The starting design was a 91-residue helical minibinder directed at thioredoxin-2 from the montium subgroup. Thioredoxins are small redox proteins with a WCGPC active-site motif. All structures and outcomes here were computed, and none was confirmed by experiment.

Target sequence: MVSLVKDKAELDMRMSGALKKIVILDFFANWCGPCKVCAPKLNVLADQYSEHVMILKVNVDENEDIAEDFNITSMPTFILIKEGEVLDTIIGANMDKLKKSMDKHIAENDVDAAAAAAAADEEMSIAEEQQQNAPIIYQGQGEIENQQQGNN

Starting binder sequence: GVEAFREYLYEEVKKAMKLNKGQLRKVRRLLESVDEEVMRRLMRLYYRMDDDEQGQVLYRLRVGLRKAERRNDPEGFRRYFADLVEELENQ

Here is the predicted structure of the unmutated complex.
């Protein structure tokens, strides 16, 4: 669902709660005609991508501090964020460009998750291999060398 | 003319900005400080704009006014205003 952010404290809470999801900030104003045209299309995207994104609306007239923090100069402006990092900024009511950016960054997010999982499996396999090799190494090299020198 | 347009801009930003009497005086002085020719350039563009475009310009104006009032920076505001007009002329 698309949620309206009431203030900066709520934005900070929502951003923290998003974890590794992509957050989309929709900066709008009540007087903005193109913003009104975008709203139903944004709801469709929010439903379609609900497992991958969190969509938050920010009214610039009610949240001047947030709008200033993001240097908003026109509405609508959509900002894609992951873990506090801005991934893309879409200025204007270009829903096709927004969808392309969403698809791109969701795909990159999935690749990152797969790479992290593969790296974790490799680290586990290496640790298991070292543990098995370490007993062999200790039996053959450390103690045998000490015994041979001591019996010399 | 230009003076009527300055008063129009003041009234529009006054509606949108919740400012005390002292802050409103500063905002009026900032708008009065903009060169007549720069103001006339904006005026010519503004009345050709639709309601949404006018709203975007008023938003940009409020951002500049708030920063200048907060920082006590009238020269910064005049530059901001001139830059905004130049940007709009190039669209």
């Amino acid at each position: 669902m698309v949620s309206l952010v009431k203030d900066k404290a709520e934005l900070d809470m929502r951003m923290s709660g998003a974890l590794k999801k992509i957050v989309i900030l929709d900066f709008f104003a009540n007087w903005c005609g193109p913003c009104k045209v975008c709203a139903p299309k944004l709801n469709v995207l929010a439903d379609q991508y609900s497992e991958h994104v969190m969509i938050l609306k920010v009214n610039v007239d009610e949240n001047e501090d947030i709008a200033e923090d993001f240097n908003i100069t026109s509405m609508p402006t959509f900002i894609l964020i992951k873990e506090g990092e801005v991934l893309d900024t879409i200025i204007g009511a270009n829903m096709d460009k927004l969808k392309k950016s969403m698809d791109k960054h969701i795909a990159e997010n999935d690749v990152d998750a797969a790479a992290a999982a593969a790296a974790a499996d490799e680290e586990m396999s290496i640790a298991e291999e070292q543990q098995q090799n370490a007993p062999i190494i200790y039996q053959g090299q450390g103690e045998i060398e000490n015994q041979q020198q001591g019996n010399n | 003319g230009v003076e009527a347009f300055r008063e129009y801009l003041y009234e529009e930003v006054k509606k949108a900005m919740k400012l005390n009497k002292g802050q409103l005086r500063k905002v009026r002085r900032l708008l009065e400080s903009v060169d007549e020719e720069v103001m006339r350039r904006l005026m010519r563009l503004y009345y050709r704009m639709d309601d949404d475009e006018q709203g975007q310009v008023l938003y940009r104006l409020r951002v500049g006014l708030r920063k200048a009032e907060r920082r006590n920076d009238p020269e910064g505001f005049r530059r901001y205003f001139a830059d905004l007009v130049e940007e709009l002329e190039n669209q």

The binder lay against the target along helix 4. At one end, binder D52 rested on target P34, while Q56 touched W31 and S74 and hydrogen-bonded to the backbone of M75. In the middle, binder Y59 sat among target loop residues W31, V60, T73 and M75 and hydrogen-bonded to the backbone of I72, and binder R60 leaned on T73. The far end was charged: binder R62, R66 and R70 formed salt bridges with target D61, E64 and E68, respectively, and binder K67 also touched E68.

Each design was made from the best one so far, called the baseline, and compared with it.

## Design 1: R70→I

Binder R70, on helix 4, formed a salt bridge with target E68. In the R70→I variant, predicted recognition of the target was poorer than in the baseline. I70 made no lasting contact with the target. A short, uncharged side chain cannot pair with a glutamate, so the lost bridge was the likely cost. R70 stayed.

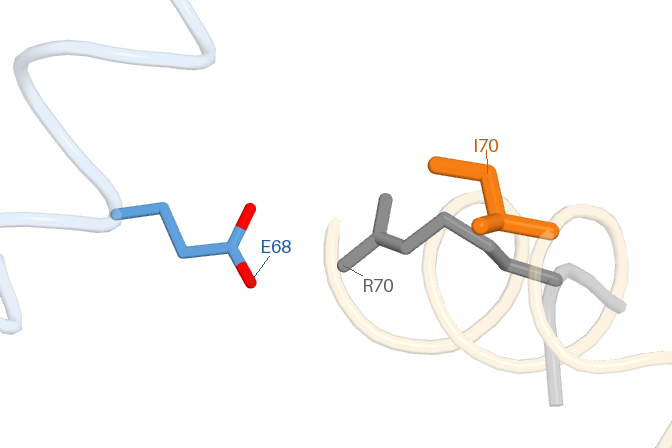
R70→I beside target E68, with the old side chain in gray, the new one in orange and target residues in blue. In every panel, a dashed line is a polar contact in that particular model; the discussion ignores those that don't recur across predictions.

## Design 2: Y59→N

Binder Y59 touched target W31, V60, T73 and M75 and hydrogen-bonded to the I72 backbone. The predicted verdict on Y59→N was far worse. The variant could not be placed reliably on the target, leaving no new contacts to interpret. Asparagine can hydrogen-bond, but it probably lacked the reach and broad ring surface needed to fill this largely nonpolar site. The change was dropped.

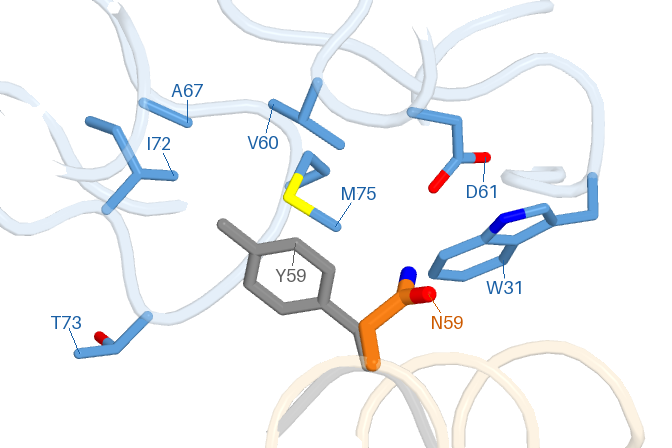
Y59→N laid onto the earlier design's pose, among target W31, V60, I72, T73 and M75.

## Design 3: Q56→H/K67→E

Binder Q56 touched target W31 and S74 and bonded to the M75 backbone, while K67 lay against E68. Compared with the baseline, the binder carrying Q56→H/K67→E showed a large loss of predicted affinity. No dependable binding arrangement emerged. A glutamate at 67 might have repelled target E68, and a rigid histidine might have fitted less well than glutamine, but the two effects could not be separated. Neither change was kept.

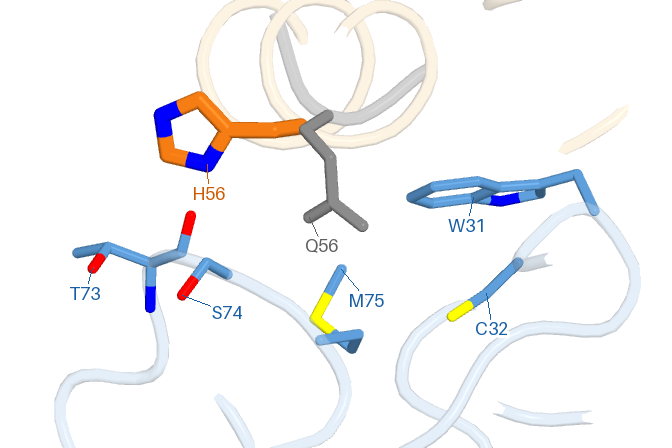
Q56→H near target W31, S74 and M75.

## Design 4: R60→Y/R62→E

Binder R60 leaned on target T73, and R62 formed a salt bridge with D61. Grafting R60→Y/R62→E onto the baseline greatly loosened its predicted grip. How this variant would sit was uncertain. Reversing the charge at 62 would put an acid opposite target D61, a plausible cause, although the tyrosine at 60 could also have contributed. Both arginines stayed.

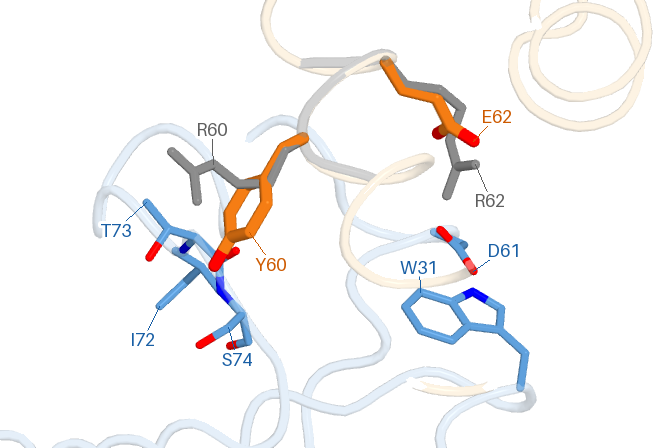
R60→Y/R62→E laid onto the earlier design's pose, near target W31, D61 and T73.

## Design 5: A16→Y

Binder A16 lay on helix 1, away from the main binding helix, and had no persistent contact with the target. A16→Y made for a better predicted binder. The tyrosine reached target W31 and D61, at the edge of the patch already held by helix 4. Its long aromatic side chain probably bridged a gap that alanine could not, letting a second helix add to the interface. This design became the baseline.

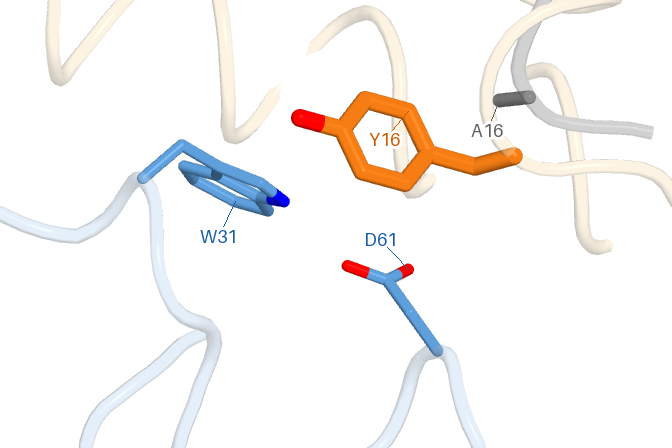
A16→Y beside target W31 and D61.

## Design 6: D52→S/Y59→V

Binder D52 rested on target P34, and Y59 occupied the central site between W31 and the I72–M75 loop. In modelled binding, the D52→S/Y59→V variant fell far short of the baseline. Its position on the target was unresolved. Valine is nonpolar, but it is short and cannot make tyrosine's side-chain hydrogen bond. That made position 59 the likelier culprit, though the serine's share was unknown. Both changes were discarded.

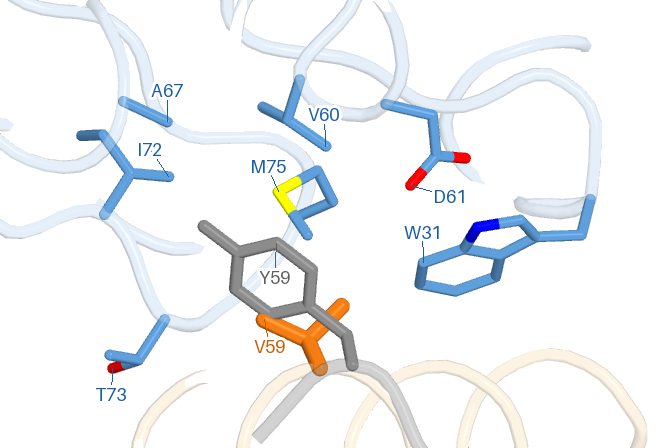
Y59→V among target W31, V60, I72, T73 and M75.

## Design 7: Y59→F/K67→E

Binder Y59 bonded to the target's I72 backbone amid its nonpolar contacts, and K67 touched E68. In the Y59→F/K67→E variant, predicted recognition was much poorer than in the baseline. F59 still sat against target V60, T73 and M75 and also touched I72, but the hydrogen bond and the W31 contact were gone. Meanwhile, binder E67 lay close to the like charge of target E68. The missing hydroxyl, the repulsion or both could have explained the loss. Neither change was carried forward.

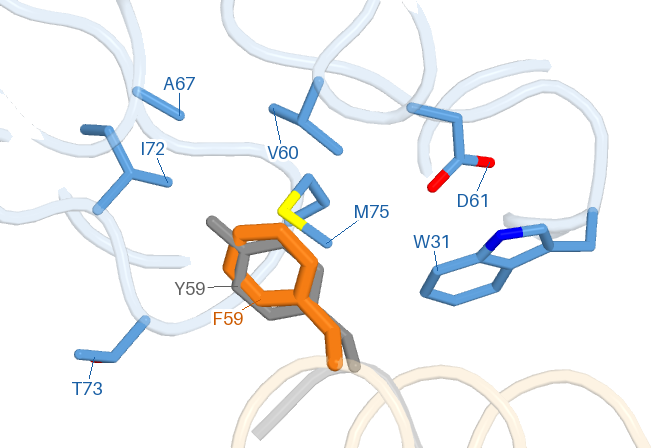
Y59→F among target W31, V60, I72, T73 and M75.

## Design 8: Y59→L/K67→F

This design replaced the same binder residues, Y59 in the central site and K67 beside target E68, with nonpolar ones. The computed verdict on Y59→L/K67→F was far worse. The variant had no trustworthy placement. Leucine offers neither a flat ring nor a hydroxyl, and phenylalanine removes a positive charge from beside an acidic patch, so either could have hurt. The baseline stood.

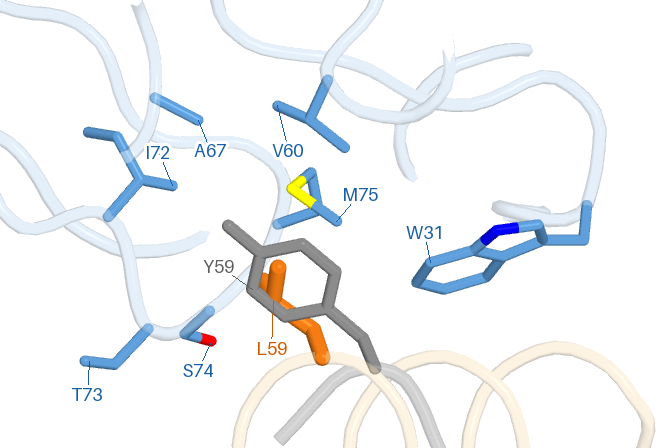
Y59→L near target W31, V60, I72, T73 and M75.

## Design 9: D52→Y/Y59→D

Binder D52 met target P34, while Y59 lay against W31, V60, T73 and M75. Relative to the baseline, the binder carrying D52→Y/Y59→D showed a steep drop in expected affinity. Its contacts could not be assigned with confidence. An aspartate at 59 would put a small, charged group in a mostly nonpolar site near target D61, which was probably costly. The tyrosine at 52 could not be judged separately, and both changes were dropped.

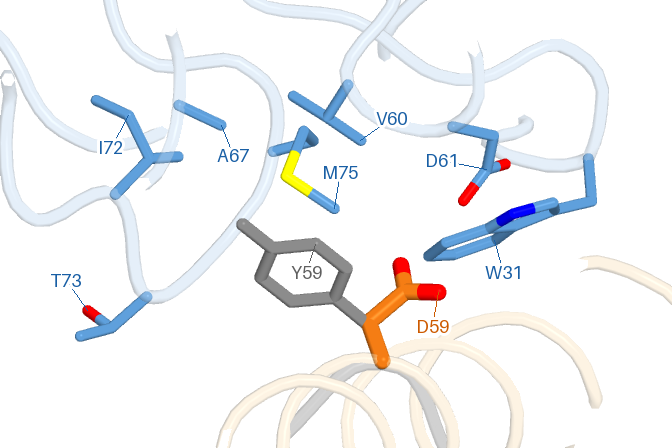
Y59→D laid onto the earlier design's pose, near target W31, V60, D61, I72 and M75.

## Design 10: R29→Q

Binder R29, on helix 2, made no regular contact with the target. Introducing R29→Q left the predicted grip essentially unchanged. Q29 did not engage the target either, suggesting that a positive charge this far from the interface mattered little. The baseline kept R29.

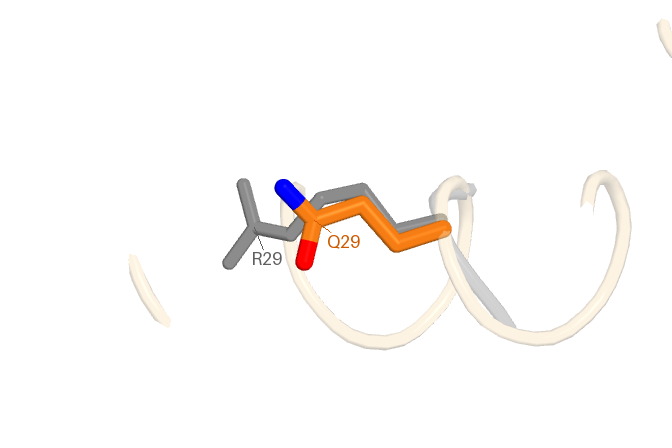
R29→Q, with no target residue close enough to be drawn.

## Design 11: Y16→H/R66→F

Binder Y16 touched target W31 and D61, and R66 lay along E64 and formed a salt bridge with it. Y16→H/R66→F made for a much worse predicted binder. H16 kept the D61 contact but lost W31, and F66 still touched E64 but could not pair with its charge. Binder Y59 gained a contact with target I72. The lost bridge and the smaller ring at 16 were both plausible causes, so touching the same acids was apparently not enough. Neither change was kept.

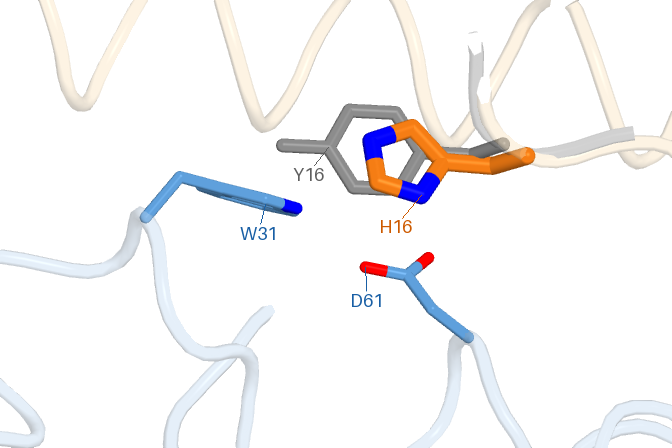
Y16→H beside target W31 and D61.

## Design 12: E36→D/D52→N

Binder E36, on helix 3, was not part of the interface, while D52 rested on target P34. The E36→D/D52→N variant outperformed the baseline in predicted binding. D36 stayed clear of the target, N52 kept the P34 contact, and binder Y59 gained a contact with I72. Binder Y16 lost target W31, K67 lost E68, and R66 lay less closely along E64 while keeping its salt bridge.

These mixed shifts did not clearly explain the gain. A neutral amide may have suited the nonpolar proline better than a carboxylate did, but neither change was tested alone. Both entered the baseline.

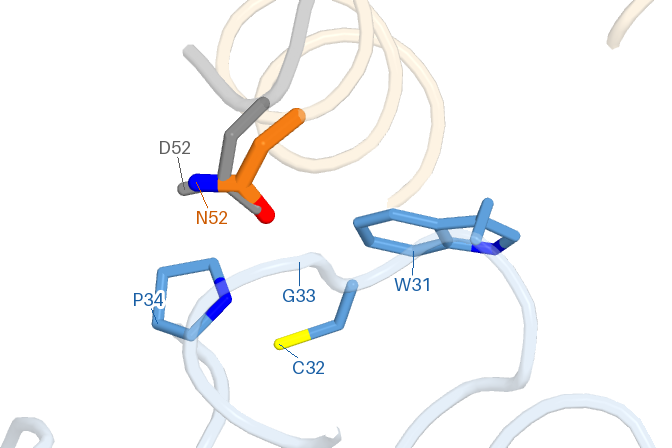
D52→N near target W31, C32, G33 and P34.

## Design 13: Y47→S/V63→I

Binder Y47, on helix 3, had no sustained contact with the target, and V63, on helix 4, only grazed target I72. In the Y47→S/V63→I variant, predicted recognition improved over the baseline. S47 remained out of contact, whereas I63 settled against target T73. Binder Q56 lost its contact with S74. Isoleucine's extra carbon probably filled space beside the loop, one helical turn from Y59, although an indirect effect of S47 could not be excluded. Both changes were carried forward.

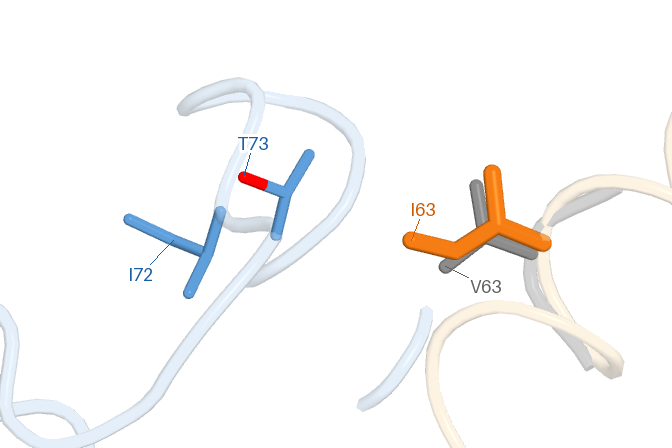
V63→I beside target I72 and T73.

## Design 14: Q56→H/Y59→H

Binder Q56 touched target W31 and bonded to the M75 backbone. Y59 touched W31, V60, I72, T73 and M75 and bonded to the I72 backbone. The predicted verdict on Q56→H/Y59→H was far worse. Both backbone hydrogen bonds survived, and H56 even added contacts with S74 and M75, but H59 no longer lay snugly against W31 or I72. The smaller, more polar ring probably filled the site poorly, suggesting that the hydrogen bond alone was insufficient. H56 could also have contributed, and neither change was kept.

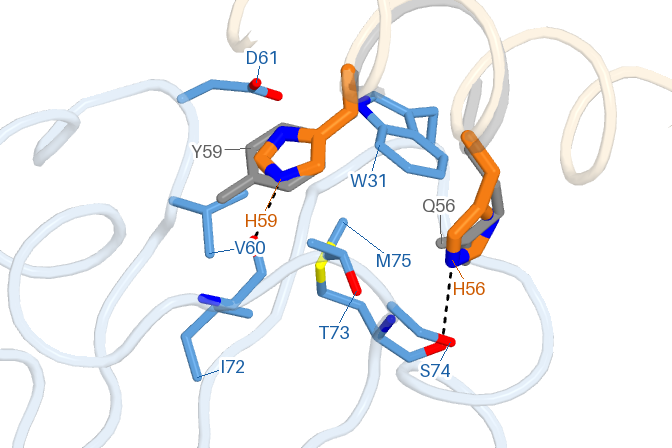
Q56→H/Y59→H among target W31, V60, I72, T73, S74 and M75.

## Design 15: R48→A/A82→E

Binder R48, on helix 3, and A82, on helix 5, both lay outside the interface. Compared with the baseline, the binder carrying R48→A/A82→E showed no appreciable change in predicted affinity. Neither new residue engaged the target. The binder became more negative at no apparent cost, suggesting that the placement of charges mattered more than their sum. The pair was not adopted.

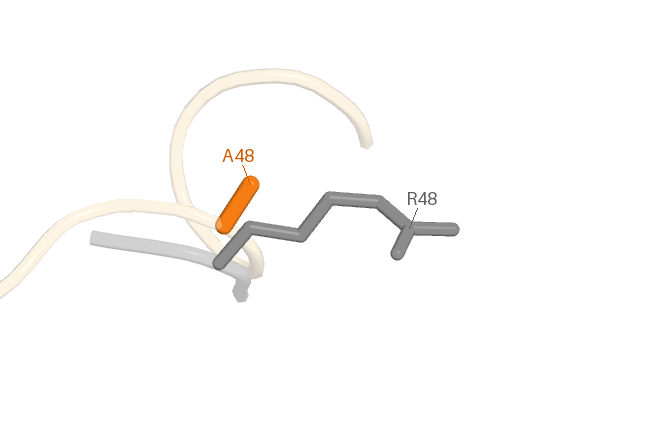
R48→A, with no target residue near enough to be shown.

## Design 16: Y10→F

Binder Y10, on helix 1, had no stable contact with the target. Grafting Y10→F onto the baseline left its modelled grip about the same. F10 also stayed off the target, and the removed hydroxyl had no partner there to lose, which probably explained the tolerance. Y10 was retained.

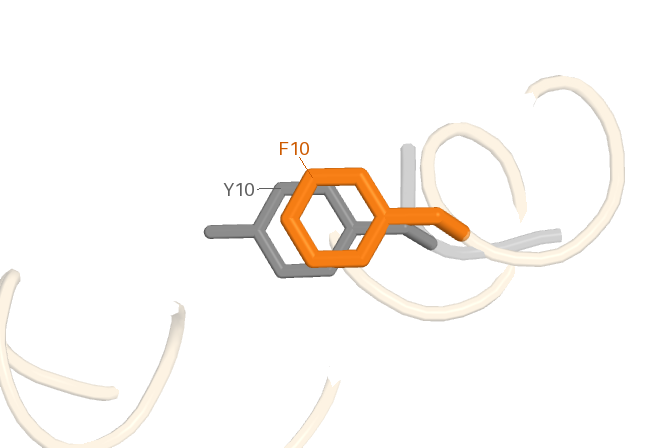
Y10→F, with no target residue within drawing range.

## Design 17: R44→K

Binder R44, on helix 3, did not engage the target. R44→K made for an essentially unchanged predicted binder. Lysine preserved the charge and likewise found no target partner, so the interface probably went undisturbed. The baseline kept R44.

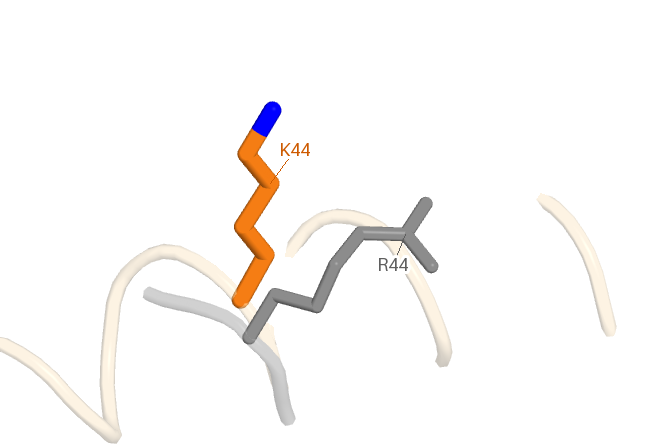
R44→K, with no target residue close enough to appear.

## Design 18: K14→R

Binder K14, on helix 1, made no consistent contact with the target. The K14→R variant's predicted binding roughly paralleled the baseline's. R14 formed no new interaction, probably because this position, though close in sequence to Y16, was poorly placed to reach the target. The change was not kept.

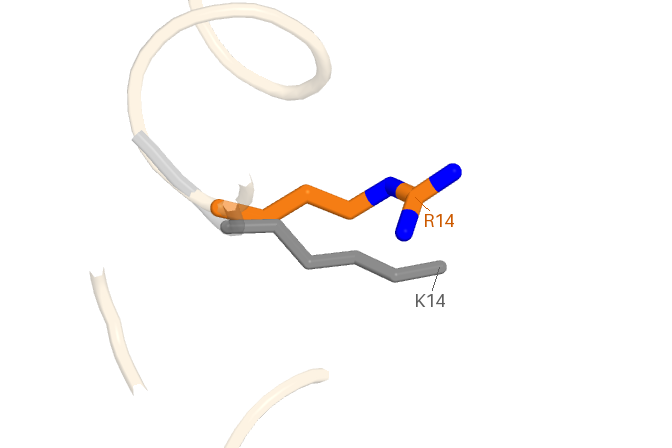
K14→R, with no target residue near enough to be drawn.

## The resulting binder and what the target wants

The best binder was design 13, which carried A16→Y/E36→D/Y47→S/D52→N/V63→I. It was predicted to bind far better than the starting design, and its interface was modelled with confidence.

Final binder sequence: GVEAFREYLYEEVKKYMKLNKGQLRKVRRLLESVDDEVMRRLMRLYSRMDDNEQGQVLYRLRIGLRKAERRNDPEGFRRYFADLVEELENQ

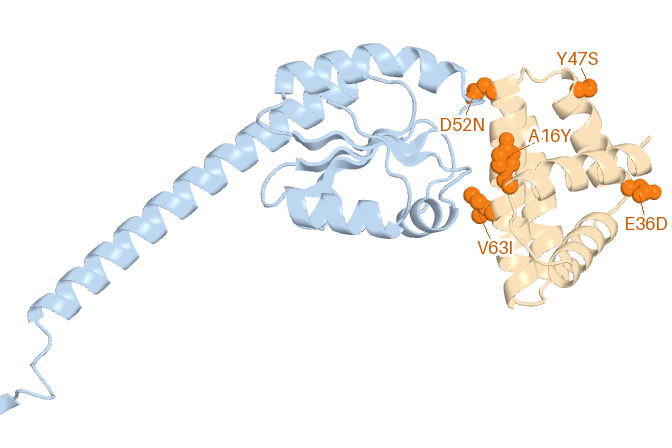
The whole final complex, with the target in pale blue, the binder in pale orange and the side chains that differ from the start as orange spheres.

Above all, the predictions favored tyrosine at binder position 59, with its ring among target W31, V60, I72, T73 and M75 and a hydrogen bond to the I72 backbone. Every design that replaced it fared far worse, although only asparagine was tested alone. Beside it, binder Q56 bonded to the target's M75 backbone, and R60 touched T73.

Around that center, the predictions favored tyrosine over alanine at binder position 16, reaching target D61. With less certainty, since each arrived with another change, they favored isoleucine at 63 against T73 and neutral asparagine at 52 against P34.

The target's acidic patch appeared to need long, positive side chains: binder R62 paired with D61 and E64, R66 with E64, and R70 with E68. The predictions argued against losing these arginines, putting acids at binder positions 62 or 67, or shrinking the side chain at 59. Changes confined to positions away from the interface brought no predicted benefit.